Designing a minibinder for a HEPN domain protein

The target was the pEK499-p136 HEPN domain-containing protein from Bacteroidota.

Target sequence: MKLDKKVNEMKDDSDFLVEWAVWGDLQSKSDLELILLRGHILIDKVLFIALNRKRFQNCDTFSFHSKVKAIETTMFFDKEKHEFIYMPLHELNNLRNKLAHEIDFTFRNGEFEKWSIKILKNLDGTKYTKFTRRTKIINSFSFLAKAILDLS

Starting binder sequence: MNLFDVLFNLIFNALVSDEEDRAELYEAIKSIKKEARAVLDDPDFDPDDARKLIRKAVERLEKIKEKLKQ

Every structure and outcome here was computed, and none was checked by experiment.

1. The first candidate carried the swap F4I in the binder's first helix, where Phe4 lay against the target's Ala21, Val22, Leu42, Lys45 and Val46. The predicted effect was negative, so the starting design remained the current lead. Isoleucine reached target Val18 but lost Ala21, Val22 and Val46, and binder Asn2 lost its hydrogen bond to target Asp25. A short, branched side chain probably could not fill this broad, greasy patch.

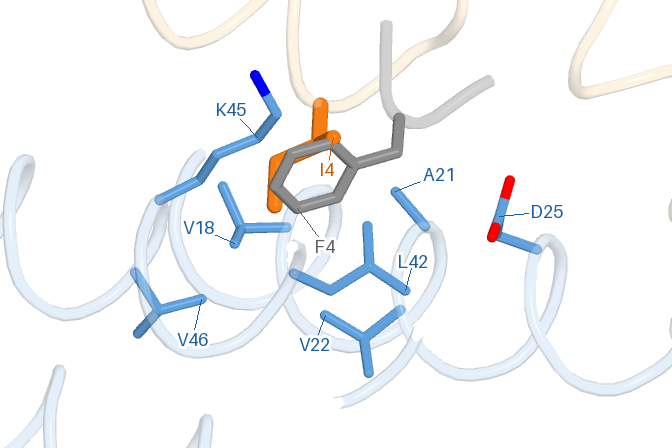
F4I, with the old side chain in gray, the new one in orange and target residues, including Ala21, Val22 and Leu42, in blue. Dashes in these pictures mark polar contacts in a single prediction; the discussion ignores those that don't recur across predictions.

2. In the third helix, L53R replaced a leucine that rested on target Trp20. This had a strongly negative predicted effect. The binder could no longer be placed reliably, perhaps because a long, charged side chain suited the nonpolar packing around the tryptophan poorly.

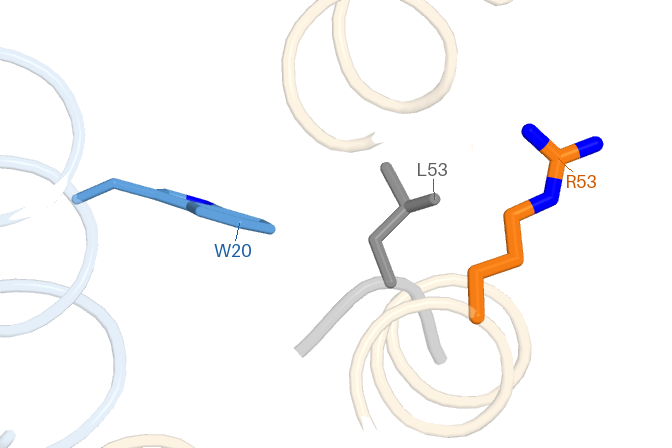
L53R beside target Trp20.

3. I32D changed a second-helix isoleucine that touched target Leu17. The prediction was sharply negative, with no dependable bound arrangement. Burying a carboxylate against leucine would likely cost the charge its water while offering no partner in return.

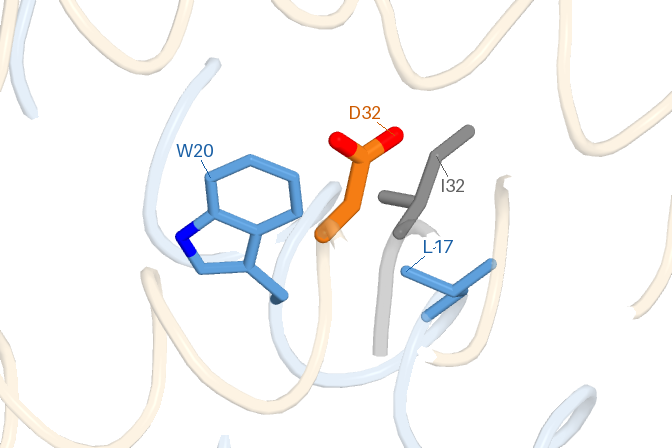
I32D with target Leu17 and Trp20.

4. This candidate paired Y26L with A57M. Binder Tyr26, in the second helix, touched target Met10, while binder Ala57, in the third, had no consistent target contact. Together the swaps had a large negative predicted effect. The complex became uncertain, leaving no contacts to explain the result or to separate the two swaps.

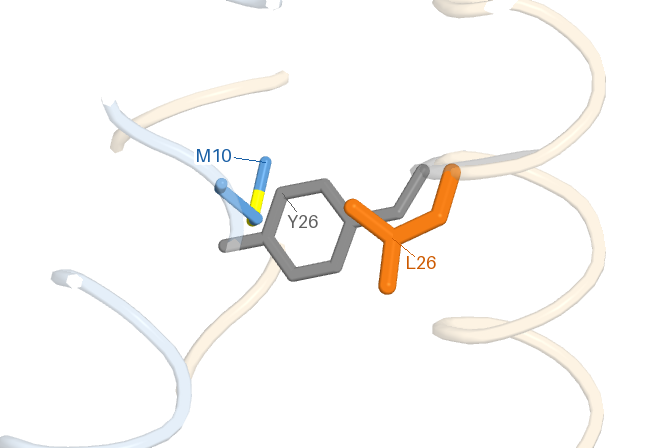
Y26L next to target Met10.

5. F4D, A50L and I54V came together. Binder Phe4 occupied the patch around target Val22 and Leu42, while in the third helix Ala50 touched target Trp23, and Ile54 touched both that residue and target Trp20. The predicted effect was heavily negative, and no trustworthy complex emerged. A charge in the greasy patch was a plausible cause, though either other swap could have contributed.

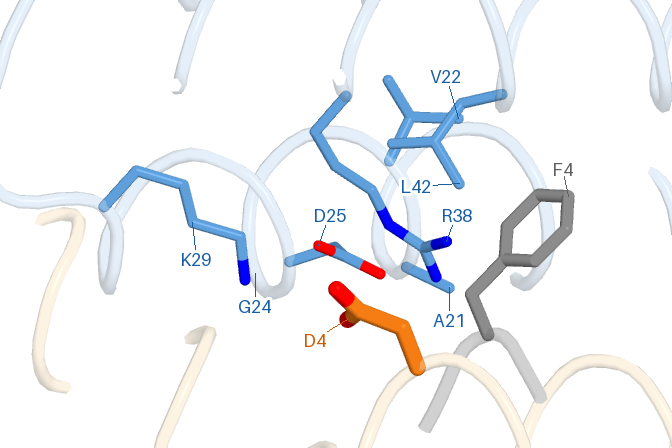
F4D laid onto the earlier design's pose, near target Ala21, Val22, Asp25 and Leu42.

6. Y26A removed the binder's ring that lay on target Met10. The predicted effect was positive, and this candidate became the current lead. Alanine still touched Met10, and binder Ile29 gained contact with target Ser14. The smaller side chain may have let the second helix settle more comfortably against the target.

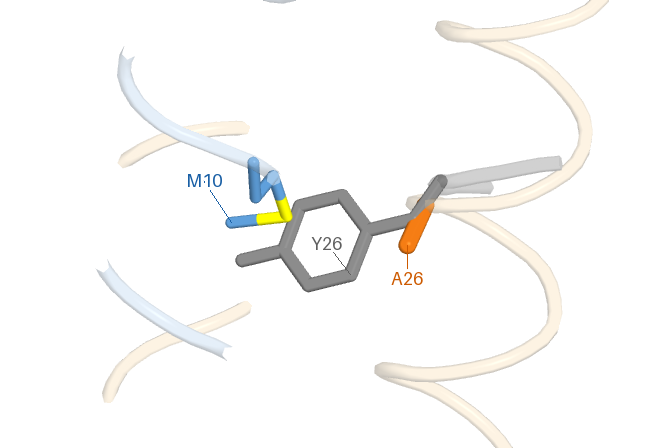
Y26A next to target Met10.

7. A23E put an acid on the second helix, where alanine had made no lasting contact with the target. The prediction came out negative, and the swap was dropped. Binder Glu23 did form a salt bridge with target Lys6, so the contacts did not explain the result. In general, an exposed ion pair can be worth little, since water already stabilizes both charges.

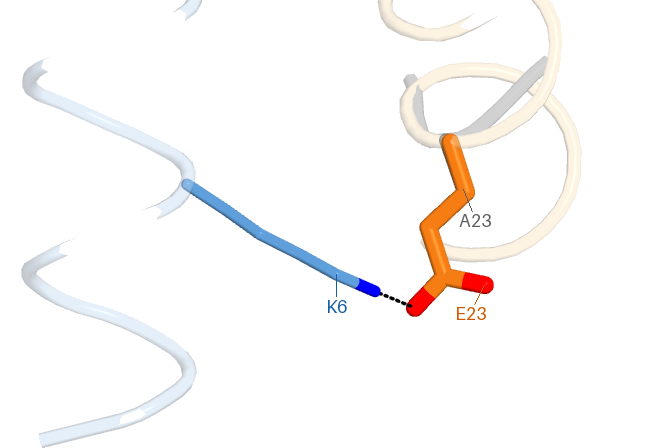
A23E with target Lys6.

8. Next came F8W with I54L. Binder Phe8, in the first helix, sat against target Lys45, Phe48 and Ile49, and binder Ile54 spanned target Trp20 and Trp23. The pair's predicted effect was negative. Binder Trp8 kept the same partners, but Leu54 lost target Trp23, and the binder's Leu3, Leu7 and Ile29 each lost some packing. The larger ring or the altered branching may have nudged the helices out of place.

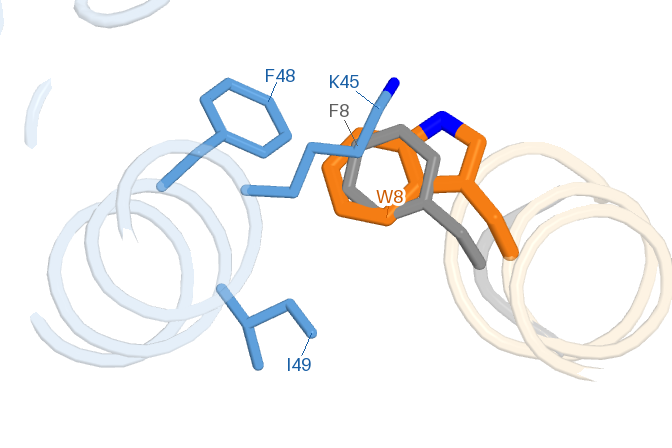
F8W among target Lys45, Phe48 and Ile49.

9. L7Q was combined with L53R, replacing a first-helix leucine on target Leu17 and Val18 and a third-helix leucine on target Trp20. A strongly negative prediction followed, without a reliable placement of the binder. L53R had done as much alone, so this said little about glutamine at position 7.

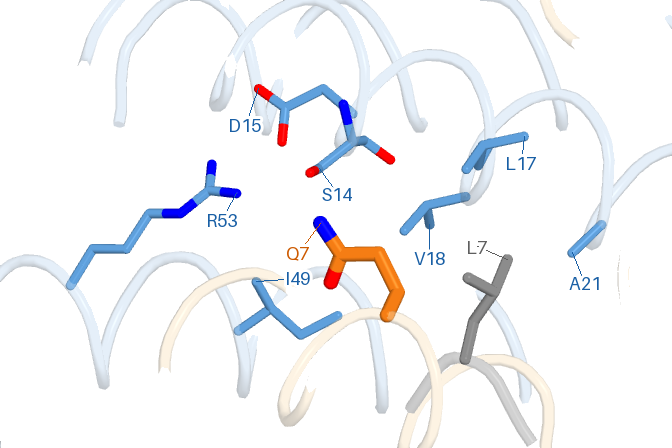
L7Q with nearby target residues, including Leu17, Val18 and Ala21.

10. L3F and I29L changed the first and second helices. Binder Leu3 had touched target Trp20 and Ala21, and binder Ile29 had touched target Asp13, Ser14 and Leu17. Their predicted effect was positive, and both joined Y26A in the current lead. The new Phe3 added target Leu17, while the new Leu29 traded target Asp13 for Met10. Fuller hydrophobic packing was the likely reason, though neither swap was tested alone.

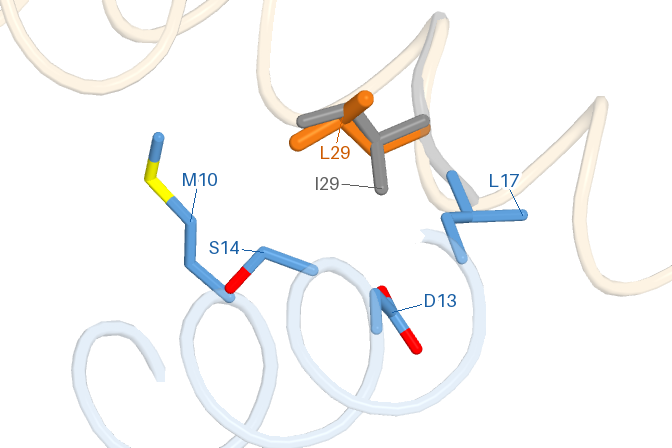
I29L with target Met10, Asp13, Ser14 and Leu17.

11. This candidate carried L29Y, I32T and R51N. Binder Leu29 had lain on target Met10, Ser14 and Leu17, binder Ile32 had shared Leu17, and third-helix Arg51 had no regular target partner. The predicted effect was markedly negative. The binder shifted, its Tyr29 kept only target Leu17, and its Thr32 made no stable contact. Bulk at position 29 or polarity at 32 may have spoiled the fit, but the swaps could not be separated.

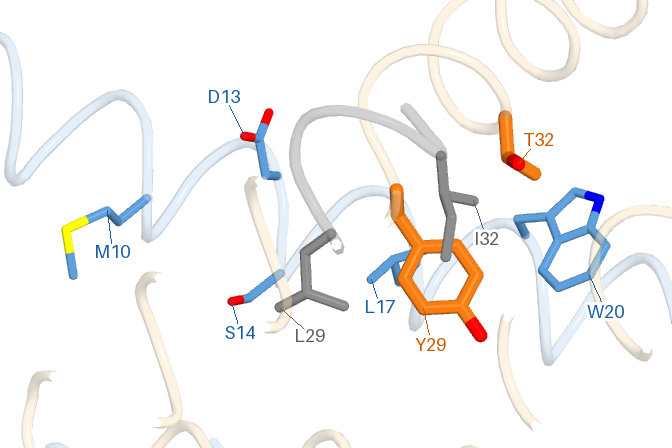
L29Y and I32T near target Met10, Ser14, Leu17 and Trp20.

12. F4R, A23Q and L40I were tried together. Binder Phe4 filled its patch around target Val22, while on the second helix Ala23 only grazed target Lys6 and Leu40 leaned on target Trp20. The prediction was deeply negative. No convincing complex formed, possibly because arginine brought a charge into the largely nonpolar patch, although its role was not isolated.

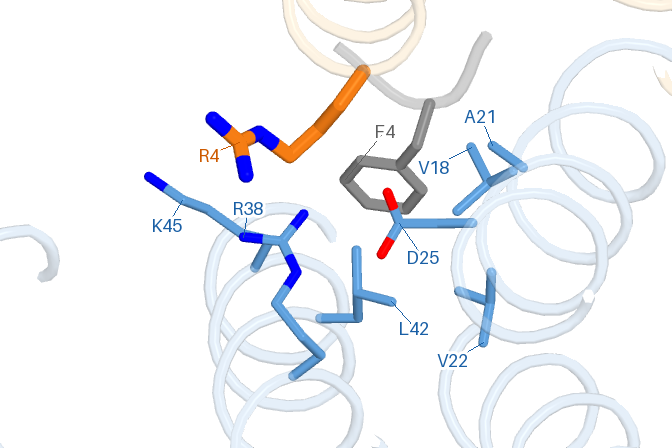
F4R among target residues including Val22, Asp25, Arg38 and Leu42.

13. F4I was now made alone on the current lead, whose Phe4 still touched target Ala21, Val22, Leu42, Lys45 and Val46. This time the negative predicted effect was large. Isoleucine reached only target Val18, binder Phe3 lost target Trp20, and binder Phe8 lost target Lys45. The ring apparently helped seat its neighbors as well as filling its own site.

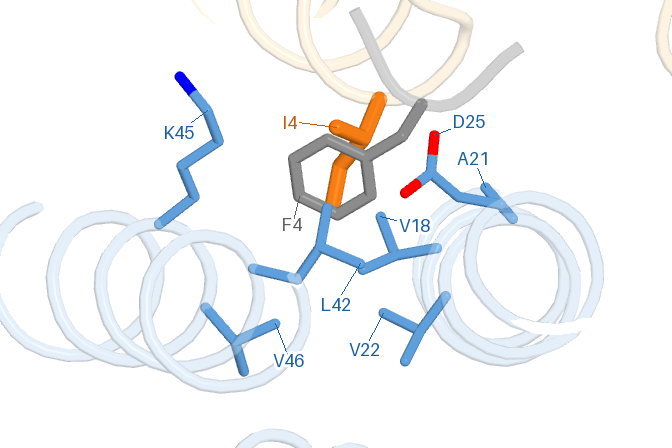
F4I with target Val18, Ala21, Val22, Leu42, Lys45 and Val46.

14. I54D replaced a third-helix isoleucine resting on target Trp20. The predicted effect was about neutral, and the current lead stood. Binder Asp54 hydrogen-bonded to Trp20, and the binder's Val39 and Ala50 gained contact with that ring as its Leu53 lost it. Gains and losses seemed to balance. Unlike the leucine facing binder position 32, tryptophan offered a side-chain NH to pair with a carboxylate.

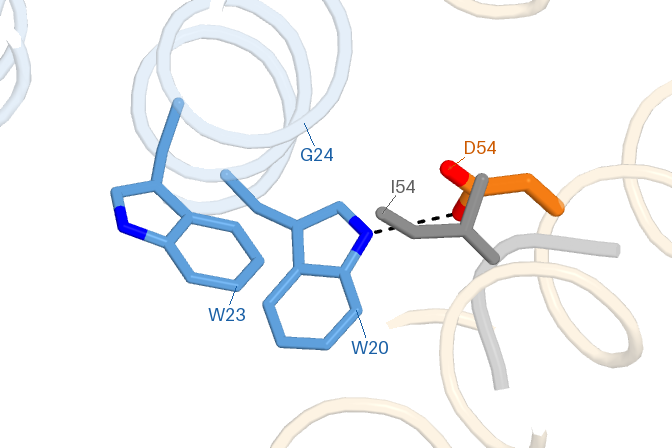
I54D beside target Trp20, Trp23 and Gly24.

15. D5E lengthened a first-helix acid that formed a salt bridge with target Arg38. The prediction was positive, and the swap entered the current lead. Glutamate kept the bridge, and binder Phe45 gained contact with target Trp23. The extra reach may have let the charges pair with less strain.

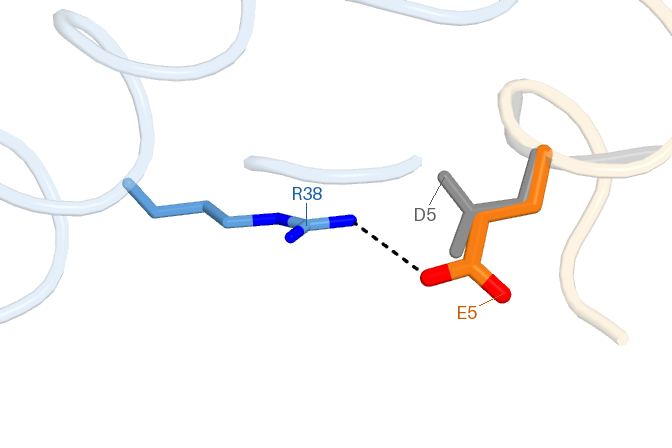
D5E with target Arg38.

16. N2T, F12Q and I54D were combined. Binder Asn2, just before the first helix, had hydrogen-bonded to target Asp25. Within that helix, Phe12 had touched target Phe48, Ile49 and Asn52, while binder Ile54 had touched target Trp20 and Trp23. A positive predicted effect made this the current lead. Threonine kept the bond to Asp25, glutamine retained only Phe48, and aspartate hydrogen-bonded to Trp20. Binder Lys33 also gained target Leu17, and binder Leu40 gained target Phe16 and Tyr128, suggesting a better-seated second helix. No single swap could take the credit, and I54D alone had earlier been neutral.

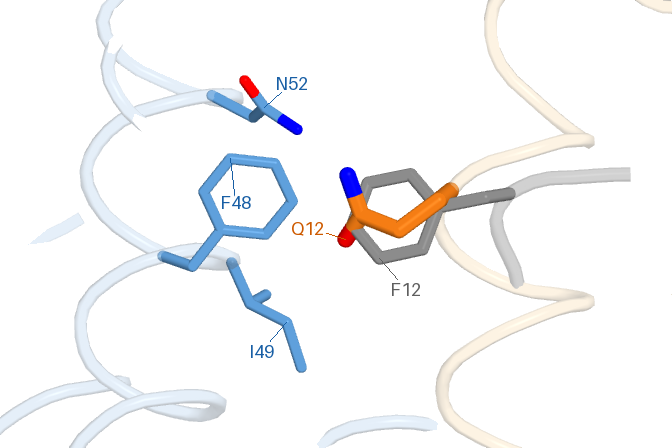
F12Q near target Phe48, Ile49 and Asn52.

17. This candidate joined F4I, K33R and D54E. Binder Phe4 held its usual patch, second-helix Lys33 paired with target Asp13 and lay along target Phe16 and Leu17, and binder Asp54 hydrogen-bonded to target Trp20. The predicted effect was strongly negative. Isoleucine lost target Val22, Lys45 and Val46, arginine kept the salt bridge but lost Leu17, and glutamate touched Trp20 without the hydrogen bond. The polar links to target Asp25 and Arg38 also vanished. The pattern recalled F4I alone, though the other swaps may have added to it.

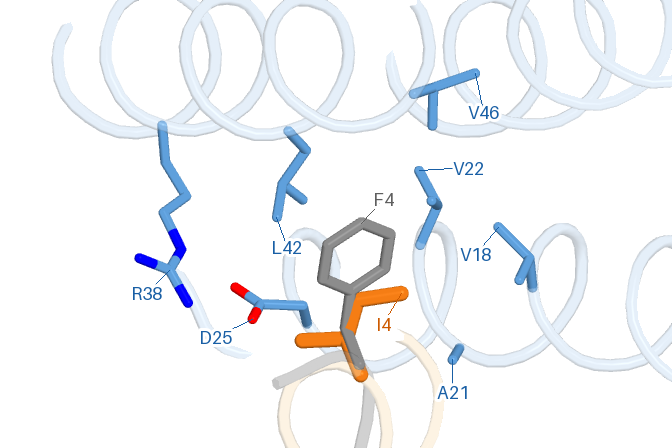
F4I among target residues including Ala21, Val22, Asp25 and Leu42.

18. F45E changed the loop between the second and third helices, where binder Phe45 lay on target Trp23. The prediction was sharply negative, and the swap was not kept. Glutamate found no steady partner, and the binder's Phe3, Ala36 and Leu40 lost target Leu17, Phe16 and Tyr128, respectively. The ring probably braced the binder in addition to covering the tryptophan.

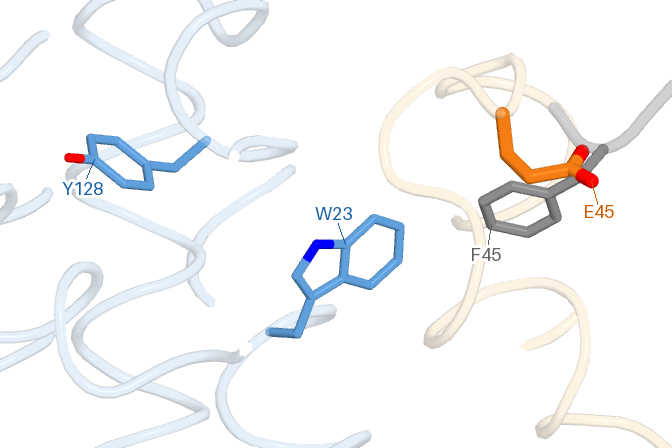
F45E with target Trp23 and Tyr128.

The best design was candidate 16, carrying N2T, L3F, D5E, F12Q, Y26A, I29L and I54D. It was predicted to be far better than the start, with a confidently modelled interface.

Final binder sequence: MTFFEVLFNLIQNALVSDEEDRAELAEALKSIKKEARAVLDDPDFDPDDARKLDRKAVERLEKIKEKLKQ

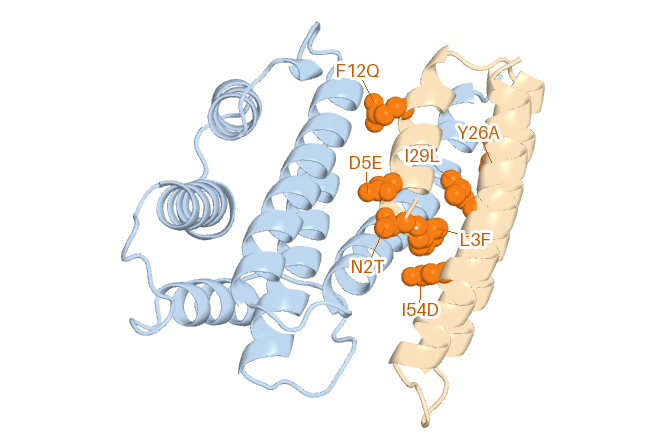
The whole final complex, with the target in pale blue, the binder in pale orange and side chains that differ from the start as orange spheres.

The predictions favored a binder with a closely fitted hydrophobic face. The clearest preferences were phenylalanine at position 4, against target Ala21, Val22, Leu42 and Val46, and keeping the binder's Ile32, Leu53 and Phe45 against target Leu17, Trp20 and Trp23, respectively. Binder Phe3 and Leu29 were favored as a pair, and a small alanine suited position 26. The binder's Leu7 and Phe8 extended this face, though neither was tested alone.

Around that face, the favored design used polar side chains with specific partners: binder Thr2 with target Asp25, binder Glu5 with target Arg38, and binder Lys33 with target Asp13. Aspartate was tolerated at position 54, where it could hydrogen-bond to target Trp20, as was glutamine at 12. The predictions argued against isoleucine at position 4, an acid at 32 or 45, arginine at 53, and glutamate at 23, even though the last added a salt bridge.